# Fitting an antibody to a helix of the cyclic AMP receptor protein

The surface this antibody covers is mostly one face of a helix, where an alanine, a tyrosine and several leucines form a greasy strip between an asparagine and an arginine. Loops bearing glutamates lie at its edges. The target is the crp-type helix-turn-helix domain of the cyclic AMP receptor protein from Thermus thermophilus.

Target sequence: EEARNRVAYALLKLLRQGLGPLFQIRHHELAALAGTSRETVSRVLHALAEEGVVRLGPGTVEVREAA

Starting antibody Fv: VH: QVQLQQWGAGLLKPSETLSLTCAVYGGSFSSYDWSWIRQPPGKGLEWIGEIDHNGNTDYNPSLKSRVTMSVDTSKNQFSLKVSSVTAADTAVYFCARVSGTEDYFDVWGKGTTVTVSS VL: QSVLTQPPSASGTPGQRVSISCSGSSSNIGAFYVWWYQQLPGTAPKLLIFNDNKRPSGVPDRFSGSKSGTSASLAISGLRSEDEADYYCAAPDLRTRGVVFGTGTKVTVL

This is the structural model for those sequences.
């Protein structure tokens, strides 16, 4: 939950800066912003993707709006 | 020890601009973000937005077109303007300190009642 | 749009336990920590619980928070007359890019 919060907040801060909602960002780069490991970011992003919060692609993370 | 004191005009006519100021005493201004939250009579809390000491803002999307926040770092103050007010903007307006890098509000002002006449 | 749903009221007698639910979505409670605020009549809100279940200094341990999935809960054990107040949950939301508050629960001590 702490790792999930850190990754989500990193995405939120990028969104608030007017970046996204489709980000060209690698998992290790997001890990640096979130203050956690690449492996943790990958796990959290895949969990968020399963819940429909994000969409993942090659070198991309997209924060989805509600359907 | 940190105290927030807020002021501004409390009675407005429709279409006027609401203007409130919050002063920060007894603490660091530049180490925190600052927020405005409002509460219509008998209703719940609504986040308006937040601002950092450099003037970067984030606003509630439902209010964004009418809201402007600003800082005056020389006076440790931040301000709220809401344009084109209607009766729906009648509320108690609170300023608050945003704790660290997270969005919770750990110090609050006492509130300013703003009434927009019908 | 996104809002955190709470029951409008809850009540108990002194000494009882009262629980307040807070229902959200994967873009807010499911992704972020939840915070709780207490608002005594005629006063500004005060931070009561942060980061799901942590108490700031000065908040009695009879206040506790929990979270499961996209829902959170505040419990008040040993209910006292001074706990009569409105209670709000809050969380950031990725969809709206801001902070969303719960609808609020008025706790009445009978």
């Amino acid at each position: 939950e702490e790792a999930r919060n850190r990754v989500a907040y990193a995405l939120l801060k990028l969104l608030r800066q007017g970046l996204g909602p489709l980000f060209q960002i690698r998992h290790h780069e997001l890990a640096a912003l979130a203050g956690t490991s690449r492996e943790t970011v990958s796990r959290v992003l895949h969990a968020l993707a399963e819940e429909g919060v994000v969409r993942l692609g090659p070198g991309t993370v997209e924060v989805r709006e509600a359907a | 020890q940190v105290q927030l004191q807020q002021w501004g005009a409390g009675l407005l006519k429709p279409s006027e601009t609401l203007s409130l100021t919050c002063a920060v005493y007894g603490g660091s201004f530049s180490s925190y973000d600052w927020s405005w939250i409002r509460q219509p009579p008998g209703k719940g809390l609504e986040w308006i937005g937040e601002i950092d000491h450099n003037g970067n803002t984030d606003y509630n999307p439902s209010l964004k077109s009418r809201v402007t926040m600003s800082v005056d770092t020389s006076k440790n103050q931040f301000s709220l303007k809401v344009s084109s007010v209607t009766a729906a903007d009648t509320a108690v307006y609170f300023c608050a300190r945003v704790s660290g890098t997270e969005d919770y509000f750990d110090v609050w002002g006492k509130g300013t009642t703003v009434t927009v006449s019908s | 749009q996104s809002v955190l749903t709470q029951p409008p009221s809850a009540s108990g007698t002194p000494g009882q336990r009262v629980s307040i639910s807070c229902s959200g979505s994967s873009s807010n409670i499911g992704a972020f920590y939840v915070w709780w605020y207490q608002q005594l009549p005629g006063t500004a809100p005060k931070l009561l619980i942060f980061n799901d279940n942590k108490r700031p200094s000065g908040v009695p341990d009879r206040f506790s928070g929990s979270k499961s999935g996209t829902s959170a809960s505040l419990a008040i054990s040993g209910l006292r007359s001074e706990d009569e107040a409105d209670y709000y949950c809050a969380a950031p939301d990725l969809r709206t890019r801001g902070v969303v508050f719960g609808t609020g629960t008025k706790v009445t001590v009978l």

Residues are numbered sequentially along each chain, not by an antibody scheme. Every structure and binding change here is a computational prediction rather than an observation.

At the start, light-chain CDR-L1 and CDR-L3 cover the greasy strip, while heavy-chain Glu50 and Asp103 form salt bridges with target Arg16. Each mutant is built from, and compared with, the best design so far: the current lead.

## 1. Light-chain Val99Gln

True or false: light-chain Val99Gln would favor binding. False; it is predicted to disfavor it.

Both side chains only graze target Arg16 from CDR-L3. Elsewhere, light-chain Leu94 gains packing on target Leu48 and Val53, while light-chain Tyr33 leaves target Glu2. These mixed shifts don't explain the decline.

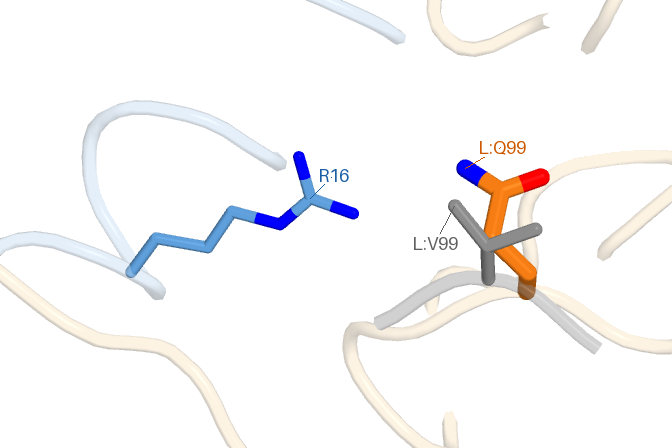
Light-chain Val99Gln near target Arg16, with the old side chain gray, the new one orange and the target blue. Dashes in these pictures mark polar contacts in a single prediction; only those that persist from model to model count as bonds in the text.

## 2. Heavy-chain Asp58Tyr; light-chain Ala31Val and Phe32Met

Is binding preserved, improved or reduced by these mutations? Roughly preserved, the model predicts, and the lead stays.

Light-chain Met32 covers target Ala8, Tyr9 and Leu12 as phenylalanine does, suggesting that a flexible hydrophobic chain can stand in for the ring. Light-chain Val31 reaches target Asn5 and Ala8, and heavy-chain Tyr58 hydrogen-bonds to the backbone of target Leu15 and Arg16, with no net benefit.

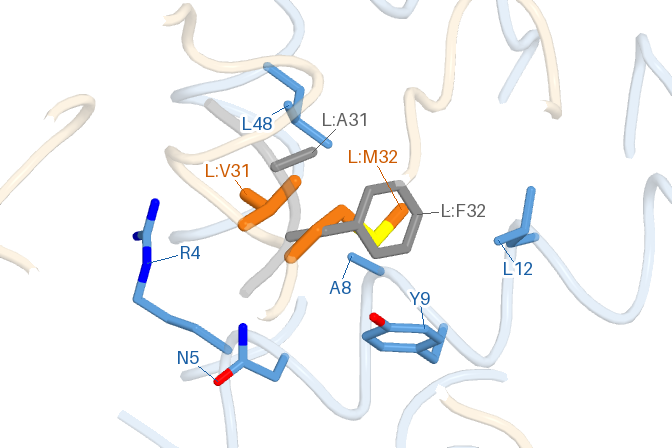
Light-chain Phe32Met and Ala31Val with target Asn5, Ala8, Tyr9 and Leu12.

## 3. Heavy-chain Glu102Thr; light-chain Ser26Val and Phe32Ile

Could this trio give a tighter hold? No, the predicted hold is far looser.

Light-chain Ile32 keeps target Tyr9 but loses Ala8 and Leu12, perhaps because a shorter, branched side chain cannot span the strip. Light-chain Val26 gains packing on target Val53, and heavy-chain position 102 remains peripheral. The lost coverage is the likeliest cause, though it isn't isolated.

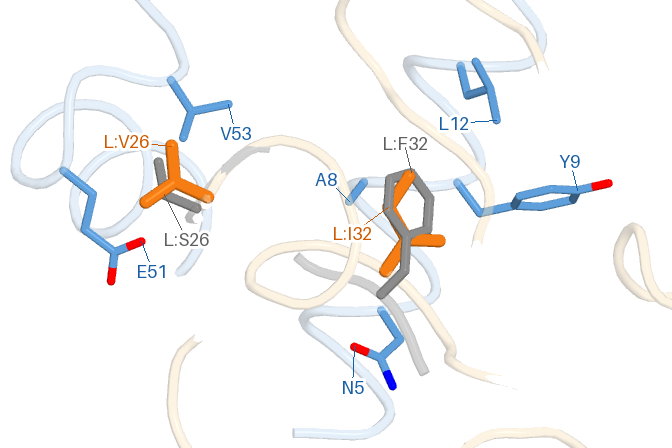
Light-chain Phe32Ile and Ser26Val with target Ala8, Tyr9, Leu12 and Val53.

## 4. Heavy-chain Thr101Ile

Might heavy-chain Thr101Ile make this a weaker binder? Yes, it is predicted to be weaker.

This CDR-H3 residue trades a backbone hydrogen bond to target Tyr9 for packing against it. Light-chain Tyr33 also loses its contacts with target Glu2 and Asn5, so the added bulk may disturb the neighboring loop's fit.

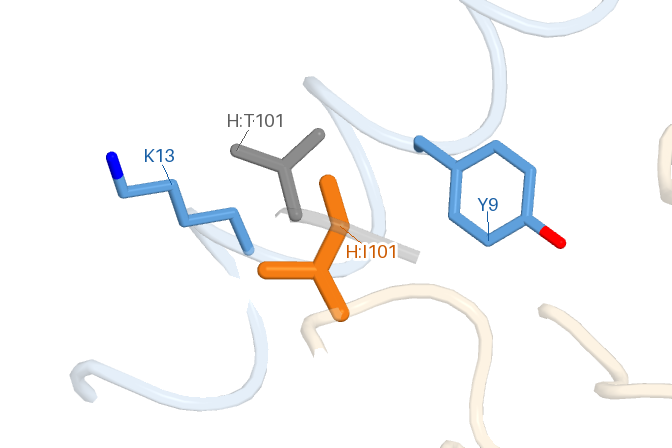
Heavy-chain Thr101Ile with target Tyr9 and Lys13.

## 5. Heavy-chain Thr101Ser

True or false: heavy-chain Thr101Ser would favor binding. False; predicted binding is essentially unaffected.

Serine also gives up the backbone bond to target Tyr9, but light-chain Tyr33 stays on target Asn5. That bond to Tyr9 therefore looks dispensable, and isoleucine's trouble more likely comes from its size or greasiness.

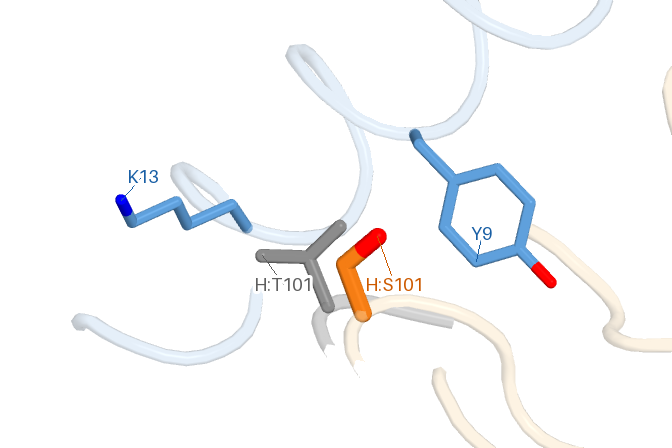
Heavy-chain Thr101Ser with target Tyr9 and Lys13.

## 6. Light-chain Ala31Leu, Phe32Tyr and Arg97Met

Do these mutations preserve, improve or reduce binding? They sharply reduce it in the model.

On the light chain, Leu31 adds packing on target Arg4, Ala8 and Leu48, and Tyr32 keeps phenylalanine's partners. But light-chain Met97 lacks arginine's backbone bond to target Arg16, and light-chain Tyr33 lets go of target Asn5. Extra packing apparently cannot offset losses at both ends of the strip.

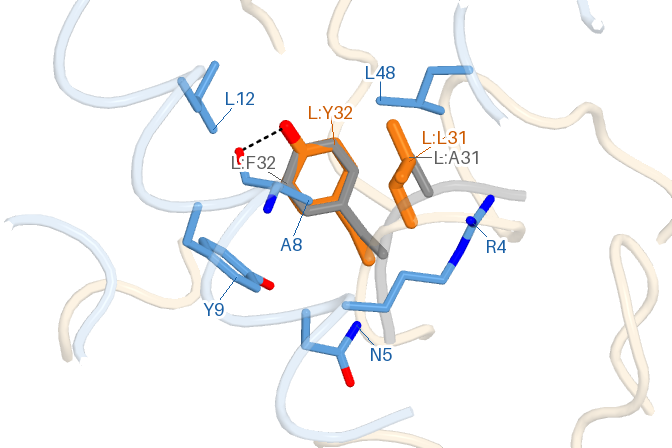
Light-chain Phe32Tyr and Ala31Leu with target Arg4, Ala8, Tyr9, Leu12 and Leu48.

## 7. Light-chain Asp52Asn

Could light-chain Asp52Asn tighten the hold? Yes, the predicted hold is tighter, and this becomes the current lead.

The CDR-L2 aspartate has no steady target contact, whereas asparagine hydrogen-bonds to target Glu1. Swapping a carboxylate for a similarly sized amide plausibly removes repulsion while supplying a hydrogen-bond donor. Light-chain Arg97 also gains a bond to the backbone of target Leu15.

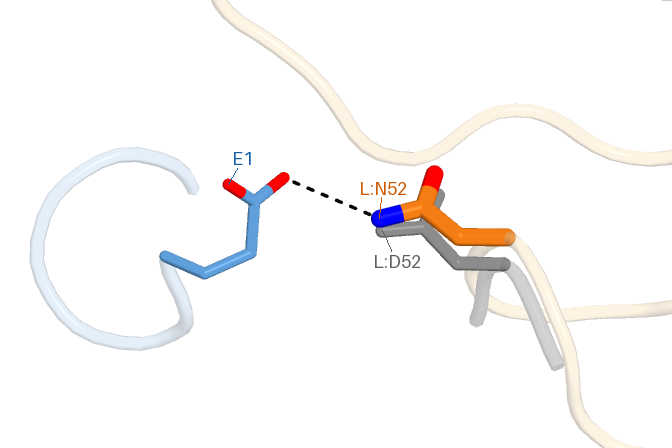
Light-chain Asp52Asn with target Glu1.

## 8. Light-chain Tyr33Leu, Asn52Tyr and Arg97Phe

Would these changes make a weaker binder? Yes, according to the prediction.

Light-chain Leu33 keeps tyrosine's contacts with target Glu1 and Asn5. However, light-chain Tyr52 loses the hydrogen bond to target Glu1, and light-chain Phe97 rests against target Leu15 without bonding to its backbone. Undoing the lead's recent polar gains may be the cost.

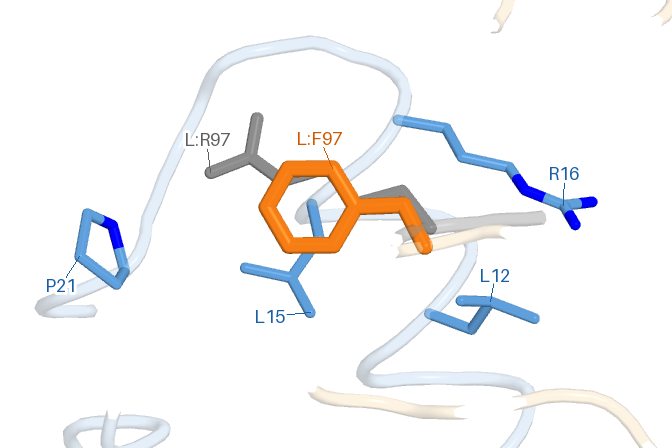
Light-chain Arg97Phe with target Leu12, Leu15, Arg16 and Pro21.

## 9. Light-chain Asn51Asp, Asn52Asp and Pro92Gly

True or false: this combination would favor binding. False; it is predicted to disfavor it strongly.

The model cannot place the antibody reliably, so there are no new contacts to read. Added acids in CDR-L2 may repel target Glu1, and glycine removes a CDR-L3 proline that sits against target Tyr9.

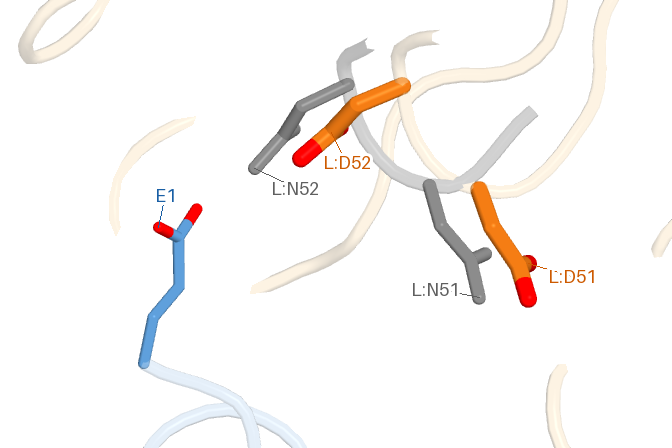
Light-chain Asn52Asp and Asn51Asp with target Glu1.

## 10. Heavy-chain Gly100Ile; light-chain Asn52Asp and Pro92Gly

Is binding preserved, improved or reduced here? Predicted binding is greatly reduced.

Light-chain Asp52 puts a negative charge beside target Glu1 in place of a hydrogen bond, and light-chain Gly92 loses proline's packing on target Tyr9. Heavy-chain position 100 has no steady contact either way, so suspicion falls on the light-chain pair.

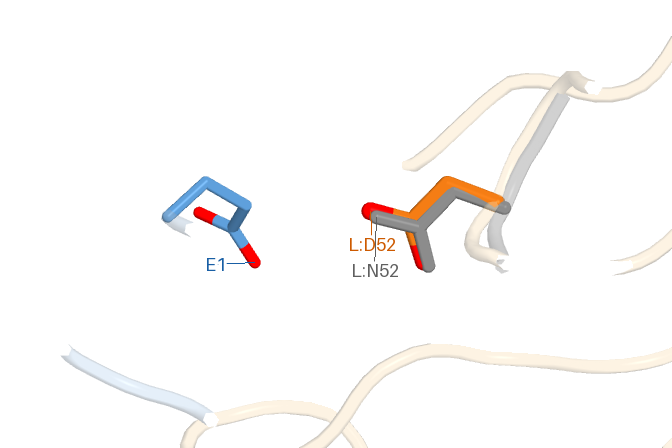
Light-chain Asn52Asp with target Glu1.

## 11. Heavy-chain Asp58Thr, Glu102Thr and Asp103Gly

Could removing these acids give a tighter hold? No, the computed hold stays similar, and the lead is unchanged.

In the lead, both aspartates form salt bridges with target Arg16, and the glutamate hydrogen-bonds to target Asn5. All these bonds go. New packing by light-chain Ser26, Ser27 and Leu94 on target Glu51, Val53 and Leu48, respectively, may compensate.

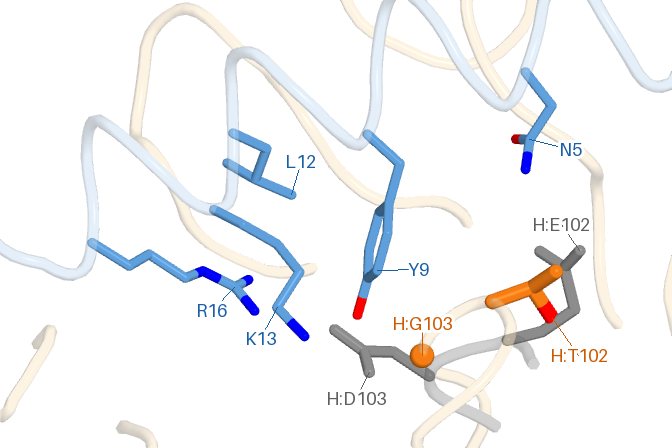
Heavy-chain Asp103Gly and Glu102Thr with target Asn5, Tyr9 and Arg16.

## 12. Light-chain Phe32Gly

Does light-chain Phe32Gly make a weaker binder? Yes, it is predicted to be much weaker.

Glycine deletes the ring lying across target Ala8, Tyr9 and Leu12, and no dependable binding arrangement emerges. Because the mutation comes alone, it is the clearest evidence that this side chain anchors the interface.

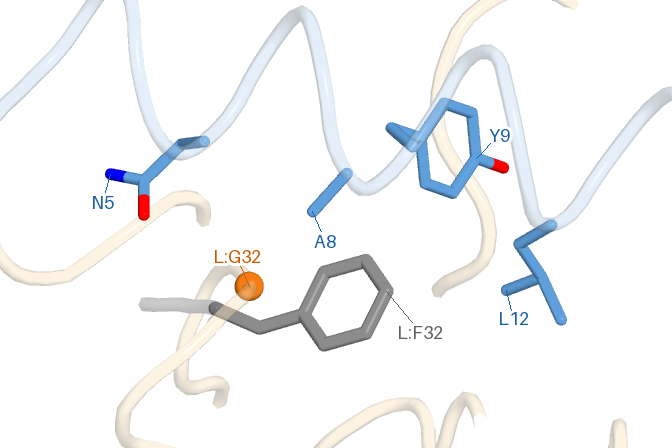
Light-chain Phe32Gly with target Asn5, Ala8, Tyr9 and Leu12.

## 13. Heavy-chain Asp103Gly and Phe105Met; light-chain Gly98Ala

True or false: these mutations would favor binding. False; the model expects them to disfavor it.

Heavy-chain Gly103 loses aspartate's bonds to target Tyr9 and Arg16, although heavy-chain Asp33 picks up a salt bridge to that arginine. Neither of the other new residues steadily touches the target, but light-chain Arg97 loses its backbone bond to target Arg16. Since mutant 11 tolerates heavy-chain Asp103Gly, the accompanying changes probably matter.

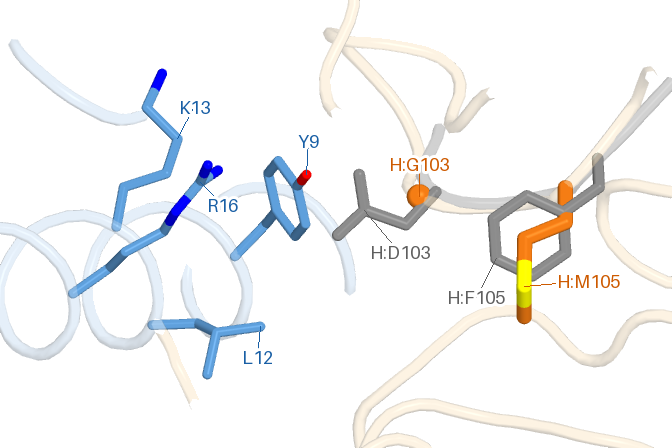
Heavy-chain Asp103Gly and Phe105Met with target Tyr9, Leu12, Lys13 and Arg16.

## 14. Heavy-chain Thr101Asp

Is binding preserved, improved or reduced following heavy-chain Thr101Asp? It is preserved in the prediction, so the lead stays.

In this lead the threonine has no steady contact, and aspartate only brushes target Tyr9. Heavy-chain Glu50 gains a salt bridge to target Lys13 without evident benefit. Like serine, another small polar residue seems acceptable here.

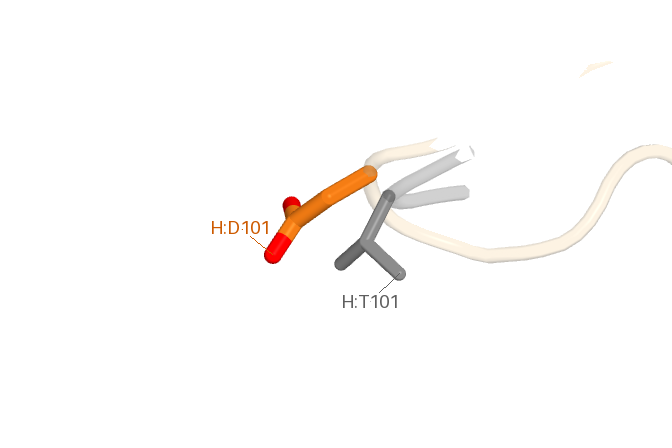
Heavy-chain Thr101Asp, with no target residue close enough to draw.

## 15. Heavy-chain Asp58Thr, Gly100Val and Thr101Asp

Could this set tighten the hold? Yes, the predicted hold is slightly tighter, and all three mutations join the current lead.

Heavy-chain Thr58 gives up a salt bridge to target Arg16, while heavy-chain positions 100 and 101 make no steady contact before or after. Light-chain Lys67, in the framework, now meets target Glu1. The contacts offer no clear explanation for the small gain.

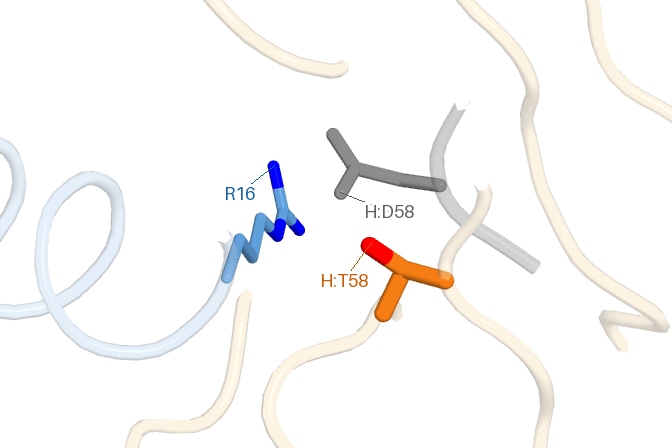
Heavy-chain Asp58Thr with target Arg16.

## 16. Heavy-chain Thr57Ala; light-chain Pro92Tyr and Gly98Ala

Might these mutations make a weaker binder? Yes, a far weaker one in the model.

Light-chain Tyr92 extends proline's contact with target Tyr9 to Leu12 and Arg16, while the new alanines touch little or nothing. But heavy-chain Glu102 loses its bond to target Asn5, and heavy-chain Asp103 its bonds to target Tyr9 and Arg16. The large ring may crowd CDR-H3 in this setting.

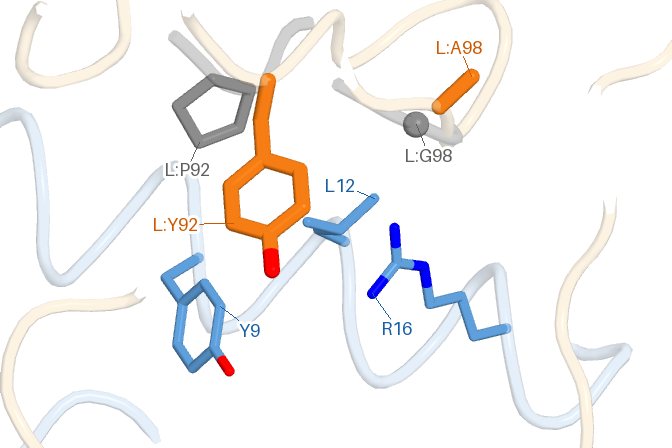
Light-chain Pro92Tyr and Gly98Ala with target Tyr9, Leu12 and Arg16.

## 17. Heavy-chain Asp33His; light-chain Pro92Tyr and Gly98Ala

True or false: the same light-chain pair would favor binding alongside heavy-chain Asp33His. False; predicted binding falls steeply.

Heavy-chain Asp33, in CDR-H1, has no steady target contact in the lead. The mutant's placement is too uncertain for contacts to show which change is responsible.

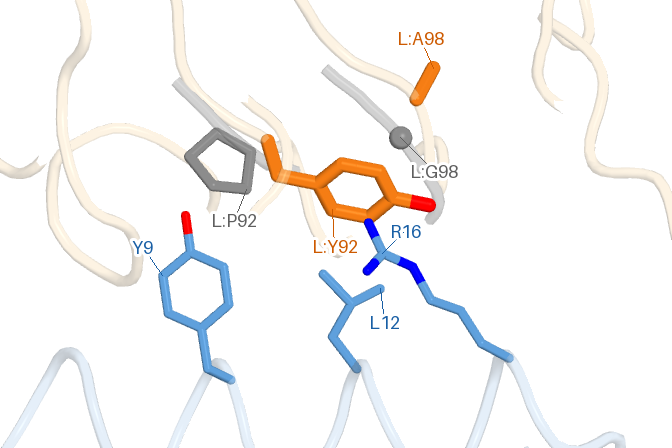
Light-chain Pro92Tyr and Gly98Ala beside target Tyr9, Leu12 and Arg16.

## 18. Light-chain Phe32Gly, Tyr33Trp and Arg95Lys

Does this trio preserve, improve or reduce binding? It greatly reduces computed binding.

Again, no trustworthy complex emerges. Losing light-chain Phe32 is probably enough, given mutant 12. We learn little about tryptophan beside target Asn5, or whether lysine can replace arginine's bonds to the backbone of target Arg64 and Glu65.

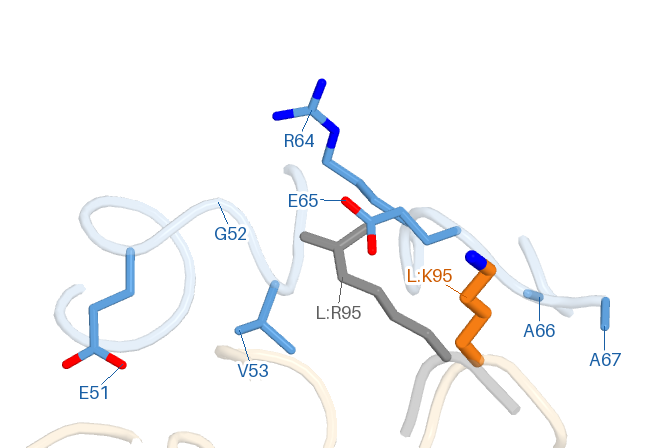
Light-chain Arg95Lys with target Gly52, Val53, Arg64, Glu65 and Ala66.

## 19. Light-chain Pro92Tyr, Asp93Glu and Gly98Ala

Could these CDR-L3 mutations give a tighter hold? Yes, slightly tighter in the prediction, and this becomes the current lead.

Light-chain Tyr92 again spans target Tyr9, Leu12 and Arg16. Light-chain Tyr33 gains packing and a backbone bond with target Tyr9, and light-chain Leu94 reaches target Leu15, though heavy-chain Glu102 and Asp103 lose hydrogen bonds. Light-chain Ala98 only skims target Arg16.

Light-chain Glu93 has no steady target contact, so any help is presumably indirect, perhaps through loop shape. Mutants 16 and 17 carry heavy-chain changes absent here, so the glutamate cannot take sole credit for the difference.

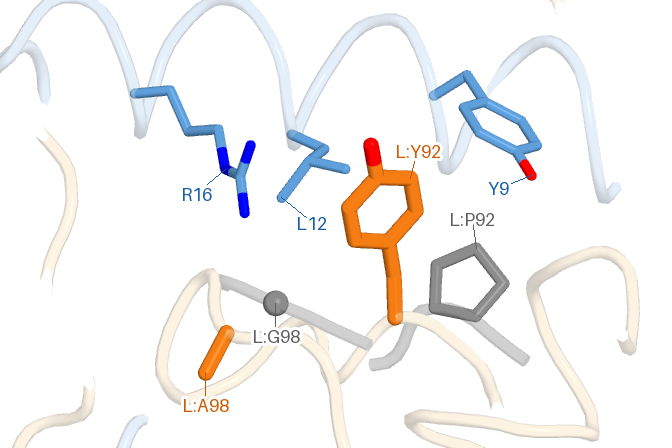
Light-chain Pro92Tyr and Gly98Ala near target Tyr9, Leu12 and Arg16.

## What this target wants from a binder

Mutant 19 is the best design overall, with predicted binding far better than the start. It carries heavy-chain Asp58Thr, Gly100Val and Thr101Asp, and light-chain Asp52Asn, Pro92Tyr, Asp93Glu and Gly98Ala.

Final sequence: VH: QVQLQQWGAGLLKPSETLSLTCAVYGGSFSSYDWSWIRQPPGKGLEWIGEIDHNGNTTYNPSLKSRVTMSVDTSKNQFSLKVSSVTAADTAVYFCARVSVDEDYFDVWGKGTTVTVSS VL: QSVLTQPPSASGTPGQRVSISCSGSSSNIGAFYVWWYQQLPGTAPKLLIFNNNKRPSGVPDRFSGSKSGTSASLAISGLRSEDEADYYCAAYELRTRAVVFGTGTKVTVL

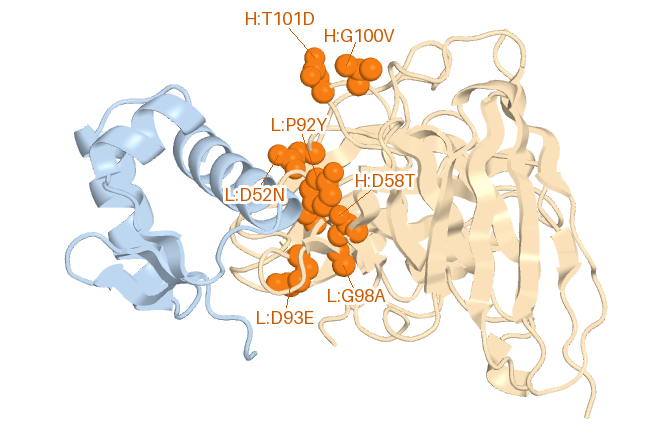
The final complex, with the target pale blue, the antibody pale orange and side chains that differ from the start as orange spheres.

Above all, the predictions favor hydrophobic coverage of the helix by the light chain. Light-chain position 32 needs to span target Ala8, Tyr9 and Leu12. Phenylalanine does this and methionine appears tolerable, while glycine is strongly disfavored, as are the combinations containing isoleucine or tyrosine. Light-chain Tyr33 extends the cover to target Asn5, and light-chain Leu94 to target Leu11, Leu15 and Val63. Tyrosine at light-chain position 92 adds more, but is favored in only one of the settings tried.

Around this core, the predictions favor polar partners suited to the target's edges. Near target Glu1, that means a neutral amide at light-chain position 52, the only mutation to improve predicted binding on its own. The best design also keeps light-chain Arg95 and Arg97 bonded to the target backbone, and heavy-chain Glu50 paired with target Arg16. The acids at heavy-chain positions 58, 102 and 103 look more negotiable, and heavy-chain position 101 suits a small polar residue.

The predictions argue against acids near target Glu1, isoleucine at heavy-chain position 101 and, on the evidence of combinations alone, glycine at light-chain position 92 or hydrophobic replacements for light-chain Arg97. They favor keeping the greasy strip covered while meeting its edges with compatible charges and hydrogen bonds.